# A helical minibinder against GreA

An arginine projects from a helix of the bacterial transcription elongation factor GreA, with a phenylalanine one turn along and small alanines nearby. Glutamates surround this patch, so the site mixes exposed nonpolar surface with charges of both signs.

Target sequence: MELPVLARLKKELAELKHELTFRLPKELEAARAHGDLSENAEYEAAKARQDFVRSRIAQLEGRIRELSMYNIASIPHDVVAYGSRVTVEDVEAGESTAYEIVFPEEVDAAKGQISLSSPLGRALMNKAVGDEVEVQTPRGKRSYQIVELVTFHDLQGERGSGGR

Starting binder, 78 residues: NKISNKEILEKLAQIEQDLSDSGQFSIDSYFEKALKYFKQFELTKKNRKIIKVYGRRVARAAGKTGKEYNEFVEKLDQ

Predicted complex (target, then binder):
């Protein structure tokens, strides 16, 4: 099973490689036709983009390699982990909020997603229903209690088990 | 309040790429973010030129080199 985030990163990589291979050389060639490269703002802008794209490609290739080695079988079945949907209750306010634990590249705050590496995400990792966590915020410490947990395997097994 | 052209180009490329990666790219969103970011600096004439040149490159790629780009240039020069 391949992590869902990899498809998006591979698409981003392919788009950047296309820009580097096909579009940027034409831009640079057109800019060089004007002669004086030391004062050529068009050349400077295109060259800067080229440098940025090369660096971004290297970064994405490294990240894709890292994520391709991620061991899905090692994801815990009964505690908060990658792919968990976690409902927490703010102990003081009594409000409940649901979060999805994702990799940083996947975060969409509008969908209630938080990174497993964020302060709240790290505090929740390896916790079970009933556990409390404290997170330092700009306004002070906030305490949350986990009131519902649906793990990565629950969601995958739910599809397979739901078909029982 | 000063910024080099190198730093400008790095930031513009980052804005362009972030919007593209998020699927939220439009030429208006790019121009809005660029103008907002650069308000904090005292831009030289050379700084404004490179911002305009990079912006035209981005606009051309989006097929929007007319009204939207001209409005960007006017706001930048304010």
């Amino acid at each position: 099973m391949e992590l869902p985030v990899l498809a998006r990163l591979k698409k981003e990589l392919a788009e950047l490689k296309h820009e580097l291979t096909f579009r940027l050389p034409k831009e640079l060639e057109a800019a060089r036709a004007h002669g004086d490269l030391s004062e050529n703002a068009e050349y400077e802008a295109a060259k800067a983009r080229q440098d940025f794209v090369r660096s971004r490609i290297a970064q994405l290739e490294g990240r894709i390699r890292e994520l391709s080695m991620y061991n899905i079988a090692s994801i815990p079945h009964d505690v908060v982990a990658y792919g968990s949907r976690v409902t927490v209750e703010d102990v003081e306010a009594g409000e409940s909020t649901a979060y999805e634990i994702v990799f940083p590249e996947e975060v969409d705050a509008a969908k209630g997603q938080i990174s497993l590496s964020s302060p709240l995400g790290r505090a929740l990792m390896n916790k079970a229903v009933g556990d409390e966590v404290e997170v330092q915020t700009p306004r002070g410490k906030r305490s949350y209690q986990i009131v519902e947990l649906v793990t990565f395997h629950d969601l995958q097994g739910e599809r397979g088990s739901g078909g029982r | 309040n000063k910024i080099s052209n190198k730093e400008i180009l790095e930031k513009l490329a980052q804005i362009e790429q972030d919007l593209s990666d998020s699927g939220q790219f439009s030429i208006d969103s790019y121009f809005e973010k660029a103008l907002k970011y650069f308000k904090q600096f005292e831009l030289t004439k050379k700084n404004r030129k490179i911002i305009k040149v990079y912006g035209r490159r981005v606009a051309r790629a989006a097929g929007k080199t007319g009204k939207e780009y001209n409005e960007f240039v006017e706001k930048l020069d304010q």

The binder meets the site with helices 1 and 3. Each design applies swaps to the parent, the best design so far, and is compared with it. All structures, and all verdicts on whether binding rises, falls or holds, come from computation rather than measurement.

## E16T + D21E

With E16T + D21E, computed binding goes down sharply, and no reliable pose emerges. In the parent, binder Glu16 forms a salt bridge with target Arg49, and binder Asp21 pairs with target Arg56 while lying near target Glu12. Threonine is short and uncharged, and glutamate extends the acid at position 21, so either swap could disturb an ion pair.

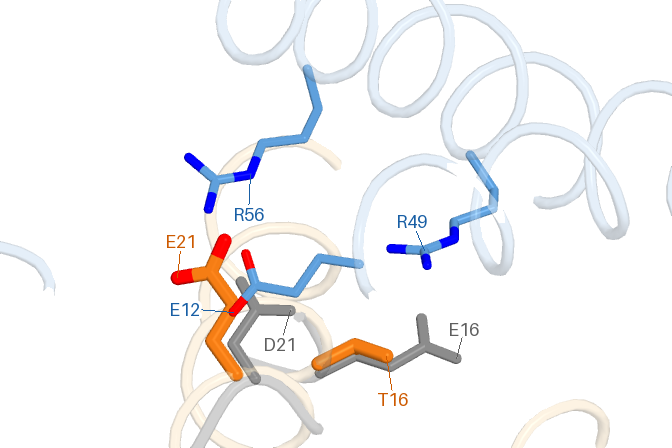
D21E and E16T near target Glu12, Arg49 and Arg56, with old side chains gray, new ones orange and target residues blue. Only one of the repeated predictions is pictured each time, with dashes for its possible hydrogen bonds; the description keeps to bonds found in a majority of the models.

## E16W + V53Y

E16W + V53Y is expected to be a much weaker binder, with no dependable placement on the target. Tryptophan gives up the salt bridge to target Arg49. Binder Val53 rests against target Ala41 and Glu42, where a tyrosine ring may not fit.

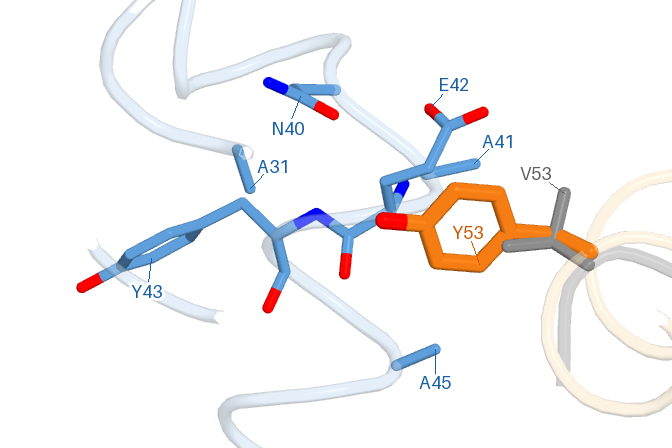
V53Y beside target Ala41, Glu42 and Ala45.

## Q17N + S20K + A61N

Under Q17N + S20K + A61N, the modelled interaction gets stronger, and this design becomes the parent. Binder Asn17 keeps glutamine's contact with target Phe52 and adds a hydrogen bond to target Arg56.

Binder Ser20 and Ala61 had no consistent partners. Lys20 now lies against target Glu12 and Arg56 and forms a salt bridge with Glu12, despite the positive target Arg49 nearby. Binder Asn61 hydrogen-bonds to target Glu19 and Arg23. The added polar contacts plausibly outweigh binder Leu9 leaving target Glu44, though no swap can be credited alone.

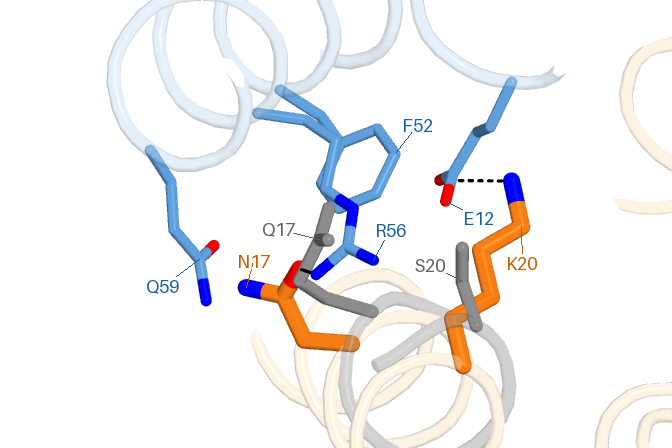
Q17N and S20K with target Glu12, Phe52, Arg56 and Gln59.

## K20Y + R57Y

K20Y + R57Y leaves computed binding about level, so the parent stays. Both tyrosines cover the same surfaces as their predecessors: target Glu12 and Arg56 for position 20, and target Glu27, Ala45, Ala46 and Arg49 for position 57. The salt bridges to Glu12 and Glu27 disappear, as does binder Asn17's hydrogen bond. Ring packing and a new contact between binder Arg60 and target Arg23 may compensate.

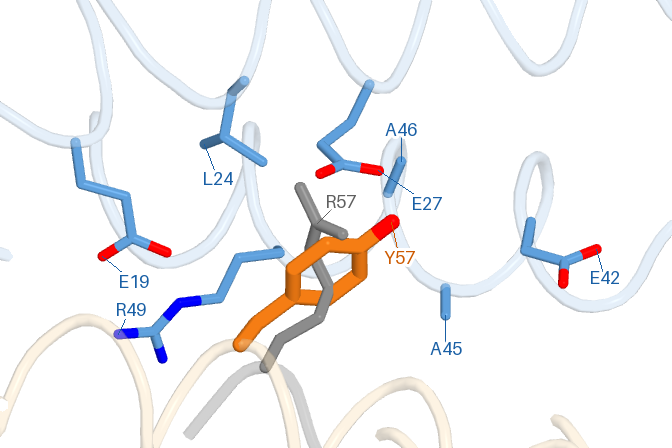
R57Y among target Glu27, Ala45, Ala46 and Arg49.

## L9V + E16D + I50V

After L9V + E16D + I50V, the modelled interaction gets far weaker and the pose is uncertain. Every swap shortens a contacting side chain. In the parent, binder Leu9 touches target Ala48, and binder Ile50 covers target Ala41, Glu44 and Ala45. Valines may fall short of this shallow surface, while aspartate keeps the charge at position 16 but may not reach target Arg49.

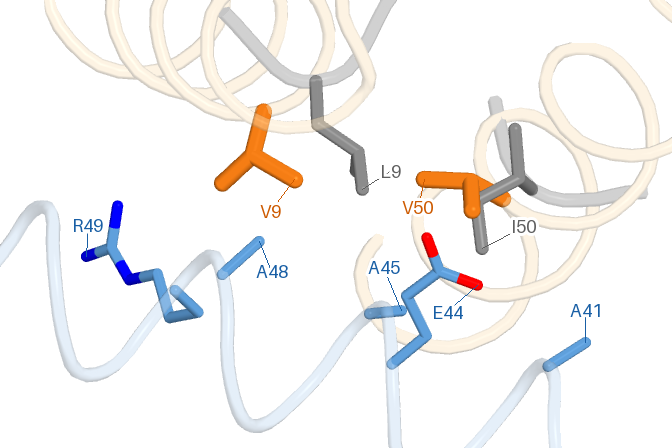
L9V and I50V facing target Ala41, Glu44, Ala45 and Ala48.

## K20R + V53Y + N61K

For K20R + V53Y + N61K, computed binding goes down steeply, without a trustworthy pose. Arginine preserves the charge that binder Lys20 offers target Glu12. Tyrosine again puts bulk at binder position 53, which faces target Glu42 and Ala45, and lysine replaces Asn61's hydrogen-bonding amide with a positive charge near target Arg23. Crowding and repulsion are both plausible causes.

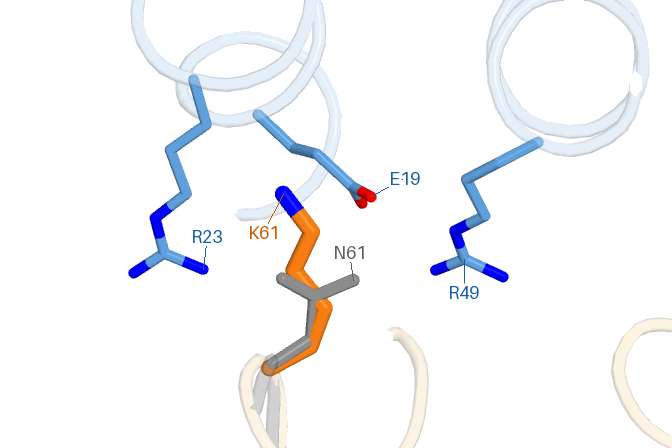
N61K near target Glu19, Arg23 and Arg49.

## D21P + K49M + V53L

D21P + K49M + V53L makes the modelled interaction much weaker, and the binder finds no convincing position. Proline removes binder Asp21's salt bridge to target Arg56 and hydrogen bond to target Gln59, and may distort the end of helix 1. Methionine takes the charge off binder Lys49, which leans on target Ala41, while leucine enlarges binder position 53. Their separate effects are unknown.

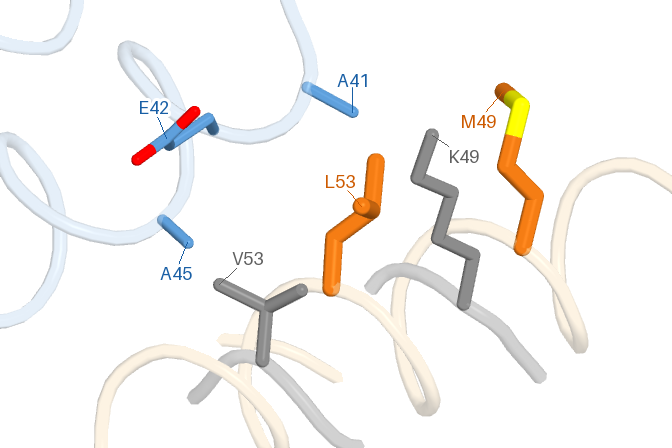
V53L and K49M beside target Ala41, Glu42 and Ala45.

## E16A + G23F + Y54W

The design with E16A + G23F + Y54W is expected to be a far weaker binder and has no reliable pose. Alanine cannot supply binder Glu16's salt bridge and is too short to match its contact with target Phe52. Binder Gly23, in a loop, only grazes target Arg8, Pro104 and Glu105, and phenylalanine would restrict that backbone. Tryptophan may overfill the space binder Tyr54 occupies against target Ala45, Ala48 and Arg49.

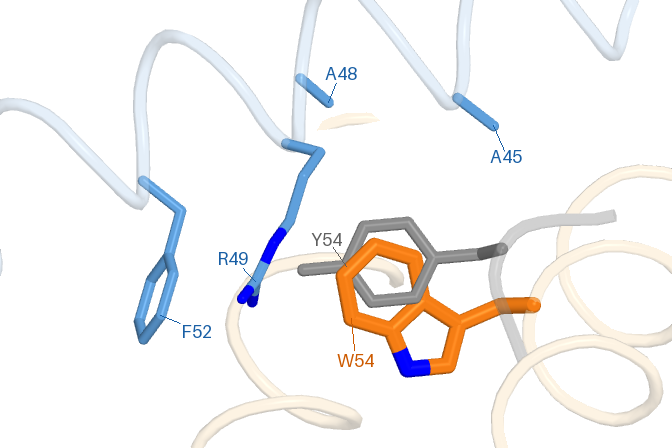
Y54W with target Ala45, Ala48, Arg49 and Phe52.

## K20H + D21Q + I50V

K20H + D21Q + I50V sends computed binding far down. The binder shifts, and His20 and Val50 make no lasting target contact. Binder Gln21 abandons target Arg56 and Gln59 for contact with target Glu12 and a backbone hydrogen bond to target Arg8. Binder Arg57 gains a salt bridge to target Glu19, but Glu16, Asn17 and Val53 each lose a contact. The swapped residues may together have held the helices in register.

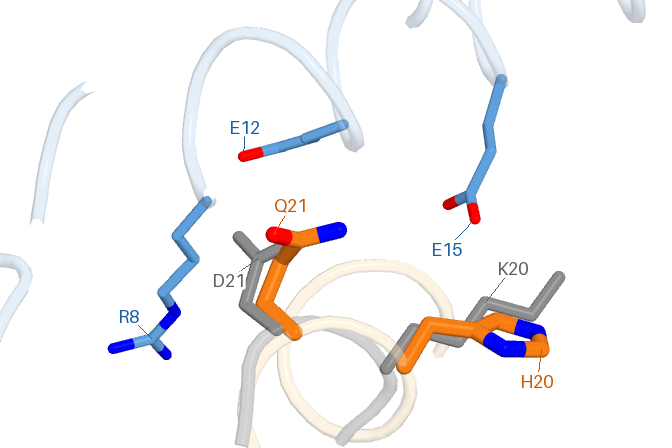
D21Q and K20H near target Arg8, Glu12 and Glu15.

## Y54V + R57W

With Y54V + R57W, the modelled interaction is essentially unchanged, and the parent is kept. Binder Val54 just brushes target Ala45, giving up most of tyrosine's coverage, and binder Ile50 and Val53 also lose some packing. Binder Trp57 covers the same patch as arginine and hydrogen-bonds to target Glu27 in place of the salt bridge. The large ring may offset the loss at position 54.

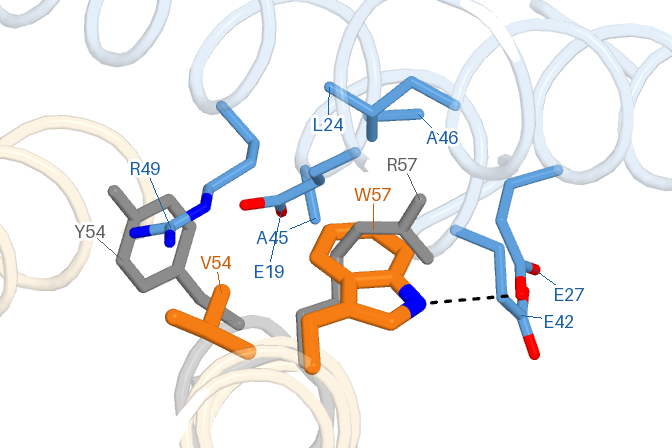
R57W and Y54V with target Glu27, Ala45, Ala46 and Arg49.

## E16I + N17T + Y54N

E16I + N17T + Y54N weakens the modelled interaction greatly, leaving the pose unresolved. Isoleucine cannot pair with target Arg49, threonine may miss binder Asn17's hydrogen bond to target Arg56, and asparagine removes the ring over target Ala45 and Ala48. Unlike the previous design, this one adds no large side chain that might compensate.

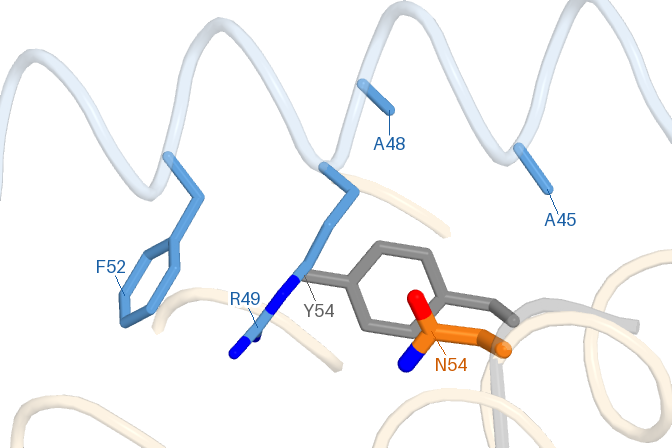
Y54N facing target Ala45, Ala48, Arg49 and Phe52.

## R57L + R60E

With R57L + R60E, computed binding goes up, and both swaps pass into the new parent. Binder Leu57 keeps arginine's packing against target Glu27, Ala46 and Arg49, without bringing a positive charge to Arg49. Both old arginines formed salt bridges with Glu27, and binder Glu60 now puts a like charge near it, which alone would seem unfavorable.

However, binder Arg56 takes over the pairing with target Glu27, binder Lys49 pairs with target Glu42, and binder Leu9 regains target Glu44. Binder Asn61 loses its bond to target Arg23. The gain may come from this wider rearrangement.

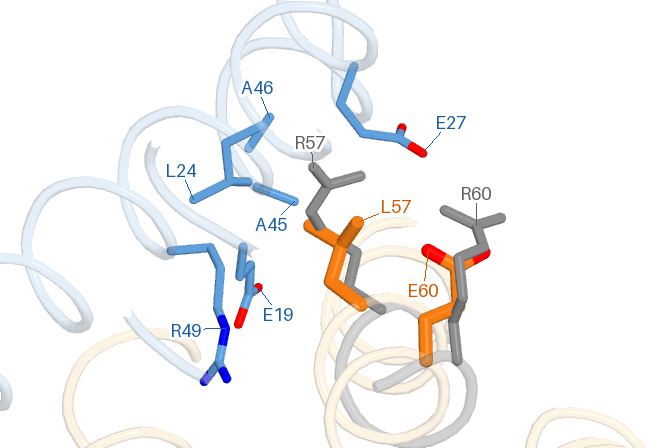
R57L and R60E near target Glu27, Ala46 and Arg49.

## E16I + K20S

E16I + K20S is expected to be a weaker binder than the new parent. Binder Ile16 still touches target Phe52 but has no salt bridge to Arg49, and binder Ser20 scarcely reaches target Glu12 and Arg56, losing lysine's ion pair. Binder Asn17's hydrogen bond also goes. A new salt bridge between binder Lys46 and target Glu44 apparently does not cover these losses along helix 1.

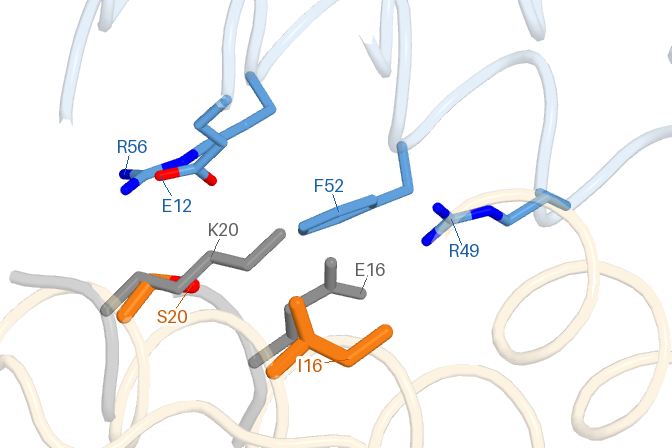
K20S and E16I with target Glu12, Arg49, Phe52 and Arg56.

## E16I + S22L + R56E

Under E16I + S22L + R56E, computed binding goes down heavily, and no pose is dependable. Isoleucine again removes the pairing with target Arg49. Leucine adds bulk where binder Ser22 skims target Pro104, Glu105 and Val107. Reversing binder Arg56's charge leaves both Glu56 and Glu60 facing target Glu27, a likely repulsion that may help explain the steeper fall.

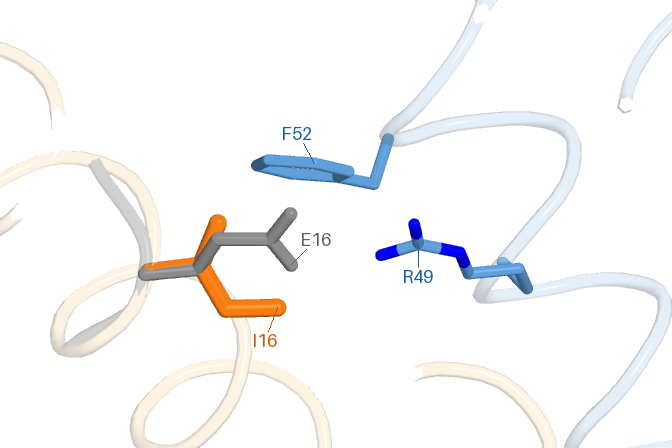
E16I beside target Arg49 and Phe52.

## E16Q + F38I + N61Y

E16Q + F38I + N61Y is expected to bind about as well as the parent, which stays. Binder Gln16 keeps the Phe52 contact and hydrogen-bonds to target Arg49, suggesting that a polar group of the right length can substitute for the charge. Binder position 38, on helix 2, has no regular target contact either way. Binder Tyr61 trades asparagine's hydrogen bonds to target Glu19 and the Glu15 backbone for a bond to Glu15 and packing on Glu15, Leu16 and Glu19. That may balance binder Lys20's lost salt bridge.

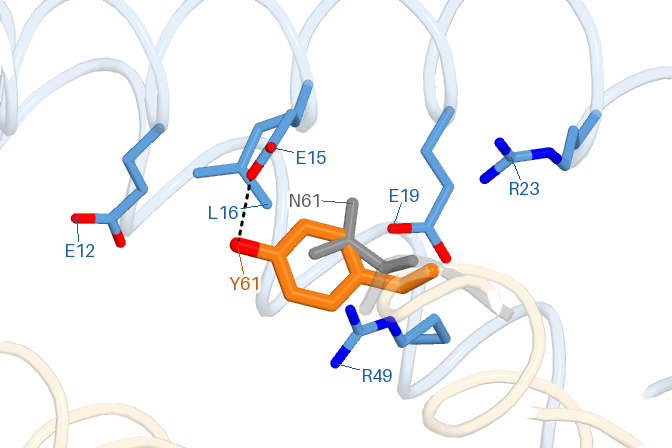
N61Y among target Glu15, Leu16 and Glu19.

## K20Y + Y54F + L57Y

With K20Y + Y54F + L57Y, the modelled interaction gets much weaker. Binder Tyr20 keeps only its packing on target Glu12. Binder Phe54 touches target Arg49 but leaves Ala45 and Ala48, while binder Tyr57 adds Ala45 to leucine's contacts. Tyrosines at 20 and 57 were tolerated earlier, which casts suspicion on Y54F, but the parent differs and valine at 54 was also tolerated. The contacts do not fully explain the drop.

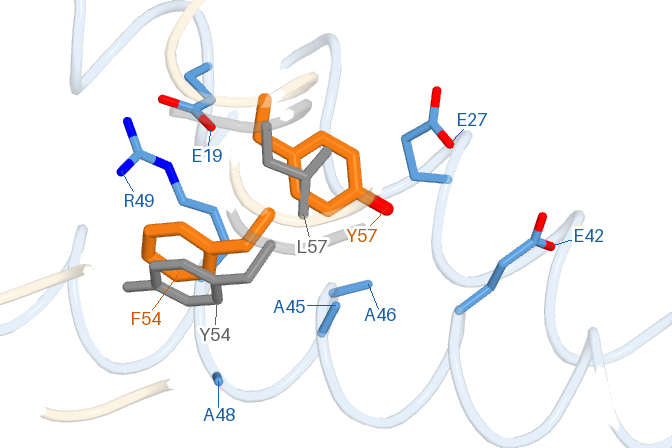
L57Y and Y54F with target Glu27, Ala45, Ala48 and Arg49.

## N17V + N61W

For N17V + N61W, computed binding goes down. Binder Val17 keeps target Phe52 but cannot hydrogen-bond to target Arg56. Binder Trp61 packs against target Glu15, Leu16 and Glu19, as tyrosine did, but makes no hydrogen bond. Packing alone seems a poor substitute on this charged surface.

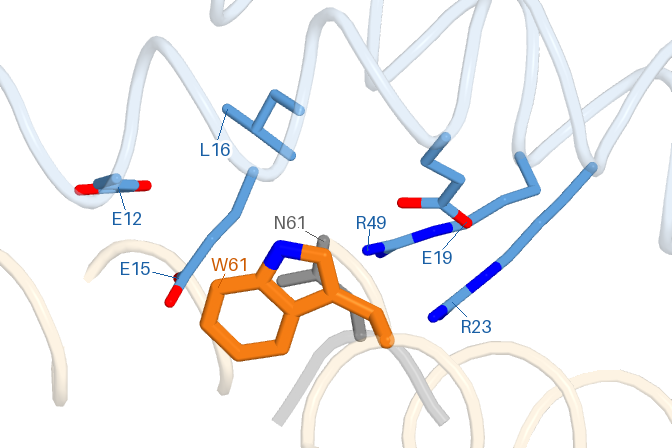
N61W among target Glu15, Leu16 and Glu19.

## What the predictions favor

The best design carries Q17N + S20K + R57L + R60E + A61N and is expected to be a much stronger binder than the start, with a confidently modelled interface.

Final sequence: NKISNKEILEKLAQIENDLKDSGQFSIDSYFEKALKYFKQFELTKKNRKIIKVYGRLVAENAGKTGKEYNEFVEKLDQ

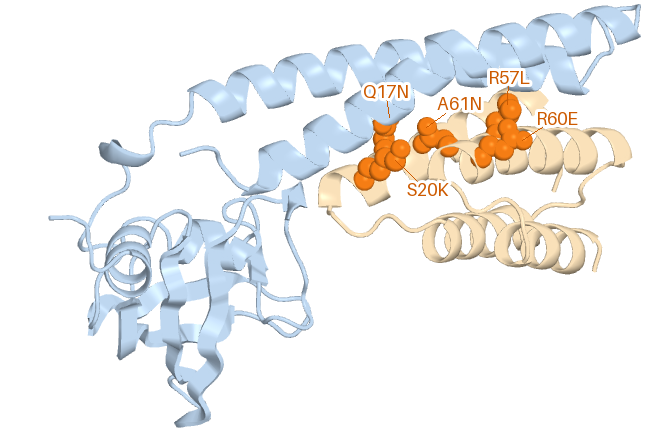
The final complex, with the target pale blue, the binder pale orange and side chains that differ from the start as orange spheres.

On binder helix 1, the predictions favor polar side chains of matching reach: glutamate, or possibly glutamine, at 16 for target Arg49, asparagine at 17 and aspartate at 21 for target Arg56, and lysine at 20 for target Glu12. Binder Ala13, Glu16 and Asn17 also cover target Phe52.

The target's alanine-rich stretch suits close nonpolar packing from binder Leu9, Ile50, Val53, Tyr54 and Leu57, with some room for rings at 57. Around it, binder Lys49 and Arg56 supply positive partners for target Glu42 and Glu27, and binder position 61 does best with a hydrogen-bonding group for target Glu15 and Glu19.

The predictions argue against short or nonpolar residues at binder position 16, replacing Asp21, trimming Ile50, enlarging Val53 and leaving target Glu27 among acids with no positive partner. Because every design combines swaps, these preferences remain inferences.